# Mutating a minibinder against a Serratia DUF3223 protein

The target is a DUF3223 domain-containing protein from Serratia, possibly represented here by a single domain. Its site is a surface of strands and adjoining loops, faced by a 74-residue minibinder. All structures and binding outcomes below are computer predictions, not measurements.

Target sequence: MPYVINGTTYRTKADVTKQCQHILYSTAIGNPVMDDDYDFLISVFKNHDGWDDKIANGLNGITTGVAPEGTICFYLKTDAGLMDISFPHSIRCMKK

Starting binder: NLLAGLDPEALDAWFRMQLEQAARQMLRLARRGGSRREFRRHARHYRFARRELRRRASGNPEEEEEEEEEEESN

The two are predicted to dock like this:
């Protein structure tokens, strides 16, 4: 059964992953994620089982940055600073 | 090294910003008695940013030390 995110249908979790990867690698380090890409990521990240904790201090945007593992990842901008968030984990939390 | 293809100035700006922000959050959490887990997360980002800034400034990077941390938050 497909996943519907902001009116767009994704057939598989792999298709959602590909979209997250596209946004990640097309957003220069430190730049904000904008517009429909922002809304898409929020819809994905809301599935994360730690979502409420990650946004406990508000949510002001999404940016990209460097993870301590030396990879590129998404960061939530909050009033308590940048909070890294895993899109692979968020996708694993998705229910049909 | 996954970062090798990226703009060196953008990476430097990222690590400098992350160093400052992580330190500020560690101080905030220390003052109010905040979550140890949250403090350790910021400390990890601080140490990594510091290590990368030192490596890039030295011109002769050493092998990176492995961090032995358990992180279950995802």
């Amino acid at each position: 059964m497909p996943y519907v995110i902001n009116g767009t249908t994704y057939r598989t979790k792999a298709d959602v992953t590909k979209q997250c990867q596209h946004i990640l690698y097309s957003t220069a380090i430190g730049n904000p994620v904008m517009d429909d890409d922002y809304d898409f990521l929020i819809s994905v990240f809301k599935n994360h089982d730690g979502w409420d904790d990650k946004i406990a201090n508000g949510l002001n945007g999404i940016t990209t940055g460097v993870a301590p593992e030396g990879t590129i990842c998404f960061y939530l901008k909050t009033d308590a600073g940048l909070m890294d968030i895993s899109f692979p984990h968020s996708i694993r939390c998705m229910k049909k | 090294n996954l970062l090798a293809g990226l703009d060196p100035e953008a990476l430097d700006a990222w690590f400098r910003m992350q160093l400052e922000q992580a330190a500020r959050q560690m101080l905030r959490l220390a003052r109010r008695g905040g979550s140890r887990r949250e403090f350790r997360r910021h400390a990890r980002h601080y140490r990594f940013a510091r290590r990368e800034l030192r490596r890039r400034a030295s011109g002769n990077p050493e092998e990176e030390e492995e961090e032995e941390e358990e992180e279950e938050s995802n």

Initially, the binder's N-terminal loop lies against target I29, V66 and G70 to I72. Helix 1 sets W14 among target I29, T64 to V66, Y75 and L82, while helix 2 presents H45 and F48 near target P68. Every mutation is in the binder, and each mutant is compared with the working design, the best so far.

## F15M and R28L

After F15M and R28L, the binder is predicted to hold the target about as tightly as the starting design does. In helix 1, M15 packs against target V66 as F15 did, suggesting that either hydrophobic side chain can serve. R28 only grazed target A80, and L28 finds no lasting partner. Neither mutation is kept.

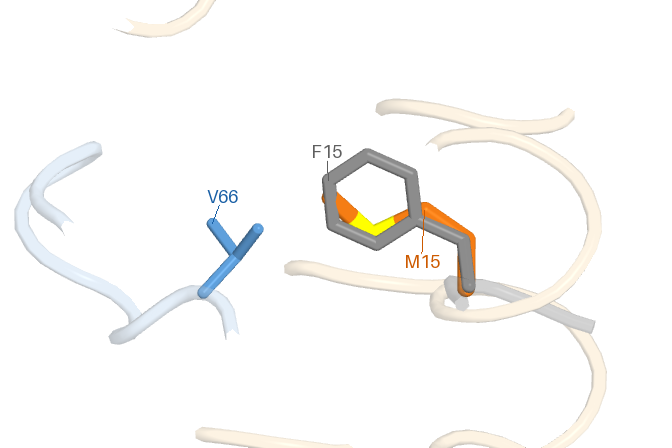
F15M beside target V66, with the old side chain gray, the new one orange and target residues blue. These views use one predicted model apiece and draw its polar contacts as dashes; the description keeps to bonds found in a majority of the models.

## E38G and F48L

E38G and F48L push predicted binding downward and are dropped. In helix 2, the F48 ring covers target V66, A67 and P68, whereas the smaller leucine reaches only P68. Lost nonpolar cover is a plausible cause. Position 38 has no steady contact either way, though glycine could also loosen the helix.

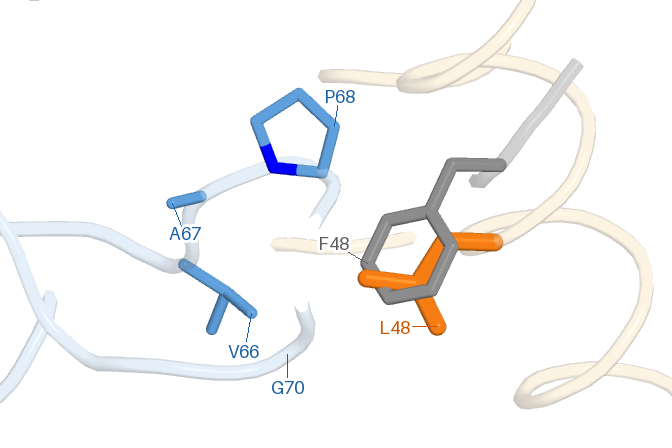
F48L with target V66, A67, P68 and G70.

## W14Y, A22S, H45L and F48Y

For W14Y, A22S, H45L and F48Y, the prediction is much weaker binding. The model cannot place this mutant reliably, so its contacts are unknown. It alters the broadly packed W14, the F48 ring and H45, which hydrogen-bonds to target Y75; A22 had no steady contact. No single mutation can be blamed, and the starting design stays.

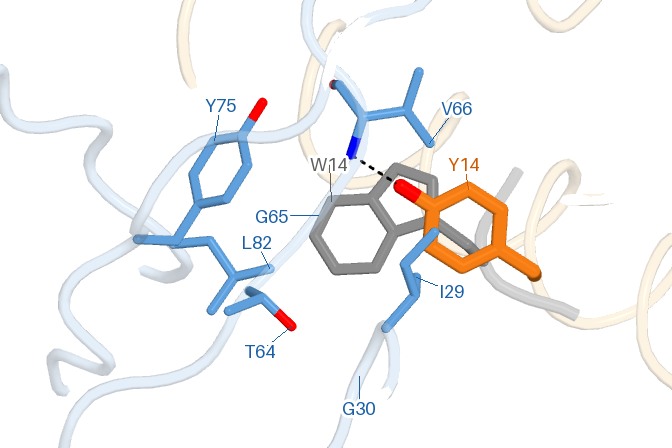
W14Y with target I29, G30, T64 to V66, Y75 and L82.

## E38N

After E38N, the binder is expected to grip the target more tightly. E38 had no steady contact, and N38 merely brushes target M83, too little to explain the gain. Removing a negative charge near a target region carrying D79 and D84 may help. This mutant becomes the working design.

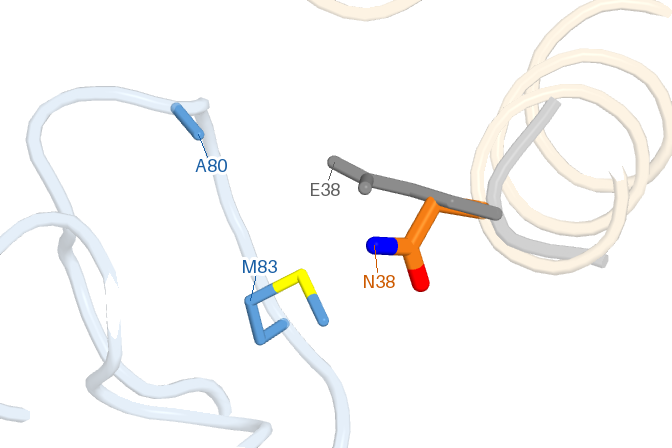
E38N near target A80 and M83.

## Q18V and F48D

Q18V and F48D send predicted binding sharply downward, with no dependable placement on the target. Q18, in helix 1, only skimmed target Y75 and L82. The likelier culprit is F48D, which swaps the ring covering target V66 to P68 for a short carboxylate that is costly to bury. Both are discarded.

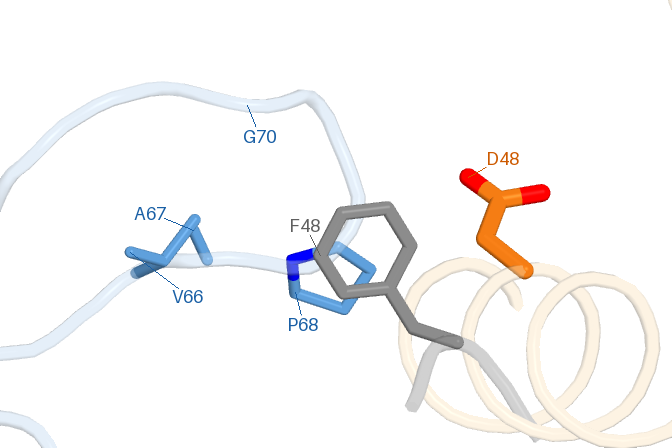
F48D with target V66, A67, P68 and G70.

## Q25S and H42N

The computed verdict on Q25S and H42N is improved binding. In helix 1, S25 gives up most of glutamine's packing against target A80 and G81. In helix 2, N42 turns histidine's glancing contacts into a hydrogen bond to the target A80 backbone.

Binder R41 also gains hydrogen bonds to the backbone of target A80 and L82, and H45 settles against target L82, although some packing is lost elsewhere. The smaller side chains may let helix 2 approach this backbone more closely. Both are carried forward.

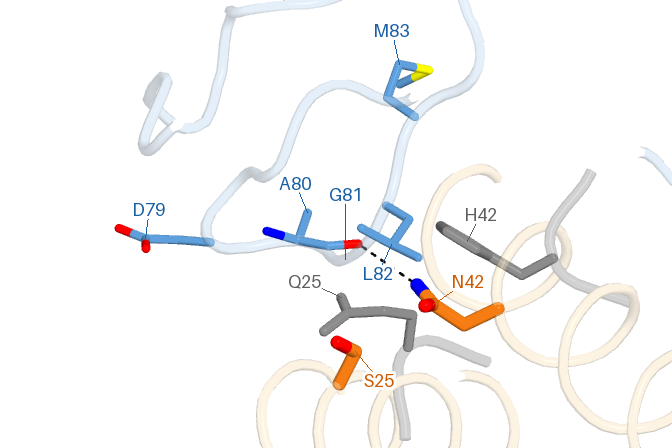
Q25S and H42N beside target D79 to M83.

## L3A, Q18I, R41D and F48W

After L3A, Q18I, R41D and F48W, the binder is predicted to hold on far more loosely, and its position becomes uncertain. Alanine shortens the side chain resting on target V66 and G70, aspartate cannot donate R41's hydrogen bonds, and tryptophan may crowd the F48 patch. Q18 had only faint contacts. With several possible causes, the whole set is dropped.

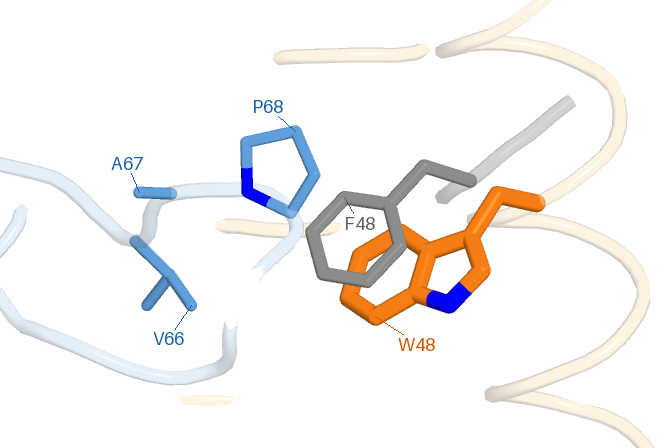
F48W laid onto the earlier design's pose, with target V66, A67 and P68.

## L2V and S25P

L2V and S25P lower predicted binding and are not retained. V2 packs against target G70 and I72, and P25 against target A80, where the old residues made only light contact. However, the binder shifts, and its L3 and L6 lose target G70 and I72, respectively. Proline may distort helix 1, which could outweigh the new packing.

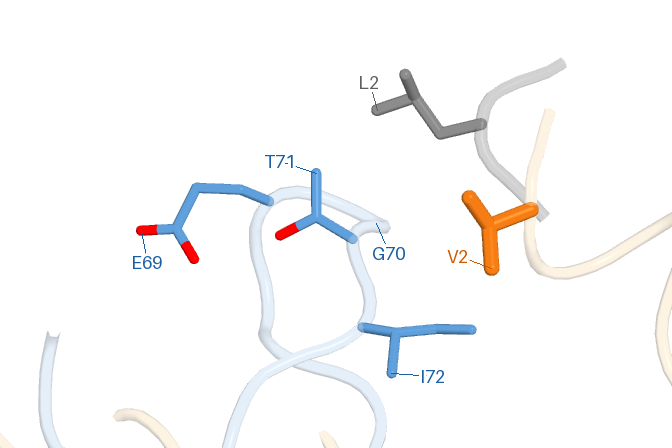
L2V with target E69 to I72.

## L2R, L3Q, L6M and Q18T

With L2R, L3Q, L6M and Q18T, computed binding is greatly weakened. The N-terminal loop loses its packing against target I29, V66, G70 and I72, leaving Q3 grazing target Y25. T18 barely reaches target L82, and binder R41 loses its backbone hydrogen bonds. Polar replacements probably suit the loop's nonpolar patch poorly. The working design stands.

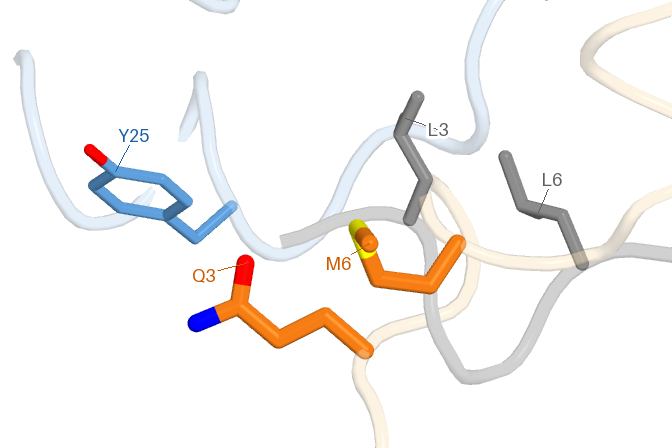
L3Q and L6M near target Y25, with the old binder laid onto the new pose.

## W14Y and Q18M

After W14Y and Q18M, the binder is modelled as holding on more tightly. Y14 keeps the packing against target I29, G30, G65 and V66 and adds a hydrogen bond to the V66 backbone, but gives up target T64, Y75 and L82. One helical turn along, M18 packs against target Y75, which glutamine only brushed.

The two seem to share the surface that tryptophan covered, and both are kept. W14Y also appeared in an earlier mutant predicted to bind far worse, so its effect needs to be read alongside the accompanying mutations.

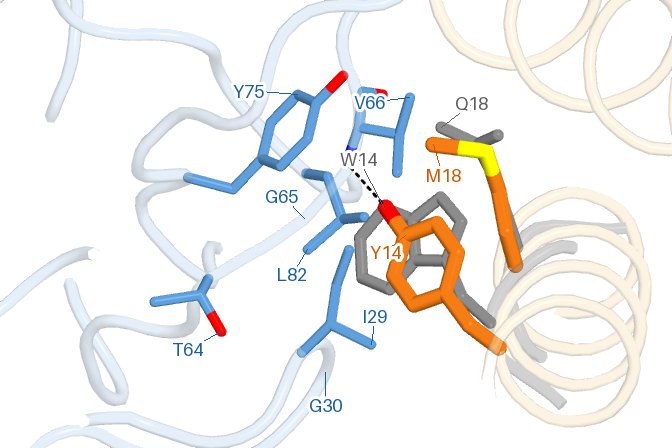
W14Y and Q18M with target I29, G30, T64 to V66, Y75 and L82.

## N1T and R41E

N1T and R41E drive predicted binding steeply down. T1 only grazes target G70, where N1 had no steady contact. R41E removes the hydrogen bonds to the target A80 and L82 backbone and the packing against target M83, and puts a negative charge near target D84. That is the likely cause, consistent with the mutant containing R41D. Neither mutation is kept.

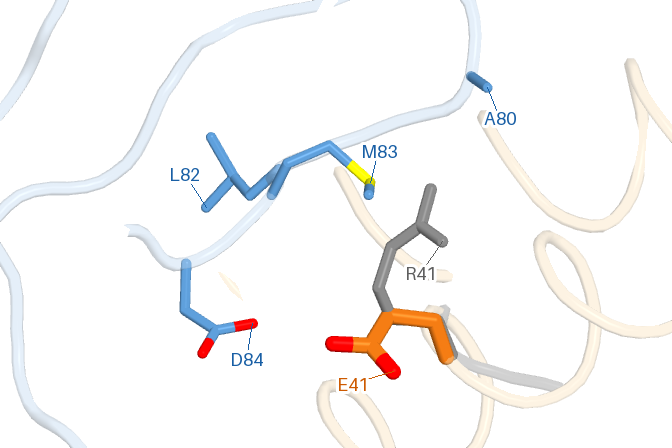
R41E with target A80, L82, M83 and D84.

## L2A, L6V, A30L and H45L

The call on L2A, L6V, A30L and H45L is stronger predicted binding. L45 packs against target Y75 and L82, where histidine now reached only L82. V6 turns a slight contact with target I29 into proper packing. Position 2 remains marginal, and position 30 stays off the target.

Better nonpolar fit at 6 and 45 is a reasonable explanation, though neither is tested alone and H45L was also in the earlier mutant with F48Y. All four enter the working design.

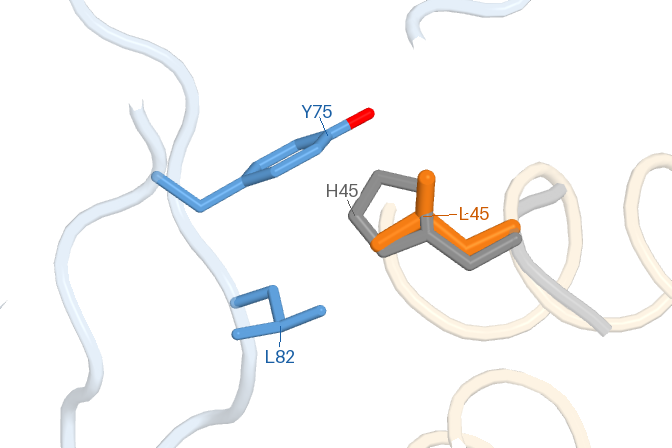
H45L with target Y75 and L82.

## A2V, Y14E, R28N and N42D

After A2V, Y14E, R28N and N42D, the binder is expected to hold far more loosely, and no reliable complex emerges. Y14E replaces the ring on target I29 and V66 with a charge. R28 and N42 hydrogen-bond to the backbone of target D79 and A80, respectively; N28 may be too short, and D42 lacks a side-chain donor. A2 had little contact to lose. The set is discarded.

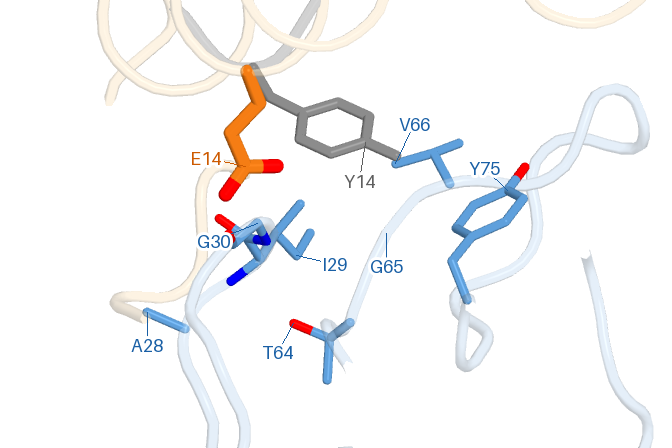
Y14E laid onto the earlier design's pose, with target I29, G30, T64 to V66 and Y75.

## N42H and S73P

N42H and S73P cut predicted binding heavily and are dropped. H42 keeps the hydrogen bond to the target A80 backbone and adds packing against target G81. Yet binder L29 and N38 lose target A80, and N38 loses its hydrogen bond to target N57. The bulkier ring may displace these neighbors. Position 73, in the tail, has no steady contact either way.

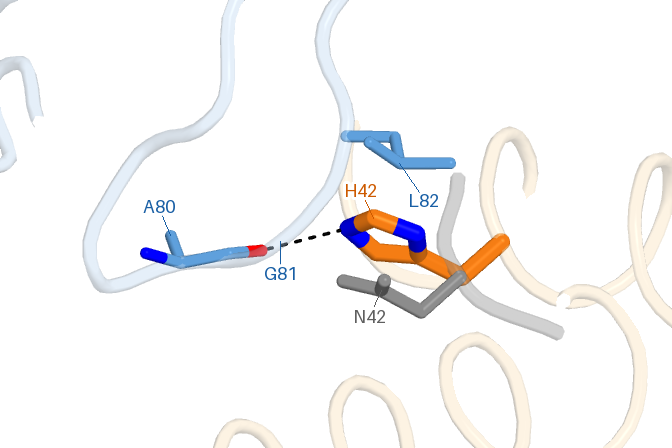
N42H with target A80, G81 and L82.

## E64P

For E64P, predicted binding is essentially unchanged. Neither side chain makes lasting contact from the binder's acidic tail, so the position seems to matter little. E64 stays.

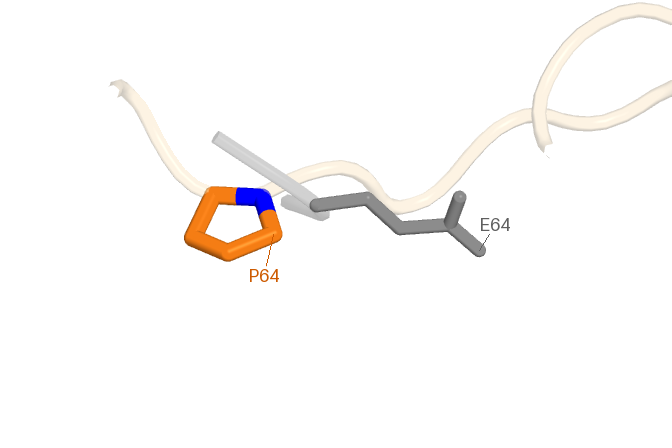
E64P, with no target residue close enough to draw.

## A2G, L29M, R32A and F48M

After A2G, L29M, R32A and F48M, the modelled grip is looser. M48 keeps target A67 and P68 but loses V66, as leucine did, and binder V6 slips off target I29. M29 preserves the packing against target A80, while positions 2 and 32 shed only faint contacts. Losing the F48 ring may again be responsible, and none is kept.

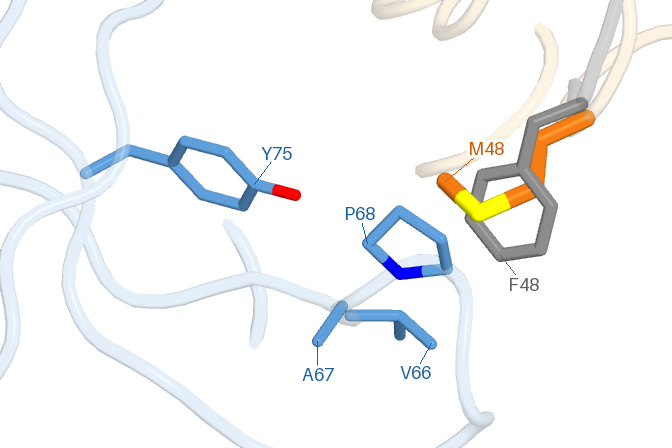
F48M with target V66, A67, P68 and Y75.

## S25H

S25H leaves predicted binding about where it was. Histidine packs against target A80 and G81, which serine only brushed, and hydrogen-bonds to the G81 backbone. Binder L29 loses target A80, however, so gain and loss may cancel. S25 stays.

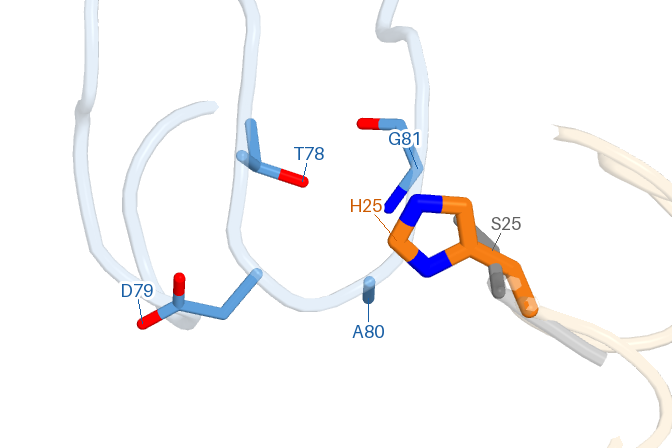
S25H beside target T78 to G81.

## The final design and what the target favors

The best design carries L2A, L6V, W14Y, Q18M, Q25S, A30L, E38N, H42N and H45L. It is predicted to bind far better than the starting design, with a confidently modelled interface.

Final binder: NALAGVDPEALDAYFRMMLEQAARSMLRLLRRGGSRRNFRRNARLYRFARRELRRRASGNPEEEEEEEEEEESN

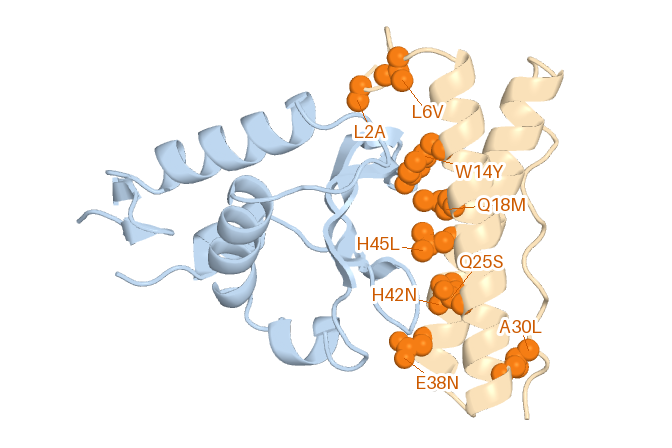
The final complex, with the target pale blue, the binder pale orange and side chains that differ from the start as orange spheres.

The predictions favor nonpolar cover over the target's strands and nearby I29. Binder L3 lies on target V66 and I72, V6 on I29, F15 on V66, M18 on Y75, and L45 on Y75 and L82. Position 14 suits an aromatic ring, with tyrosine also hydrogen-bonding to the target V66 backbone. Position 48 appears to need phenylalanine across target V66 to P68: every mutant replacing it fares worse, though each carries other mutations too.

Along target D79 to L82, the predictions favor hydrogen-bond donors facing the backbone, supplied by binder R28, R41 and a compact N42. Binder L29 and a neutral N38 rest against target A80, with N38 also bonding to target N57. The predictions argue against acidic residues at binder positions 14, 38, 41, 42 and 48, polar replacements for the N-terminal loop's hydrophobic residues, proline at 25, and added bulk that gains a contact at a neighbor's expense.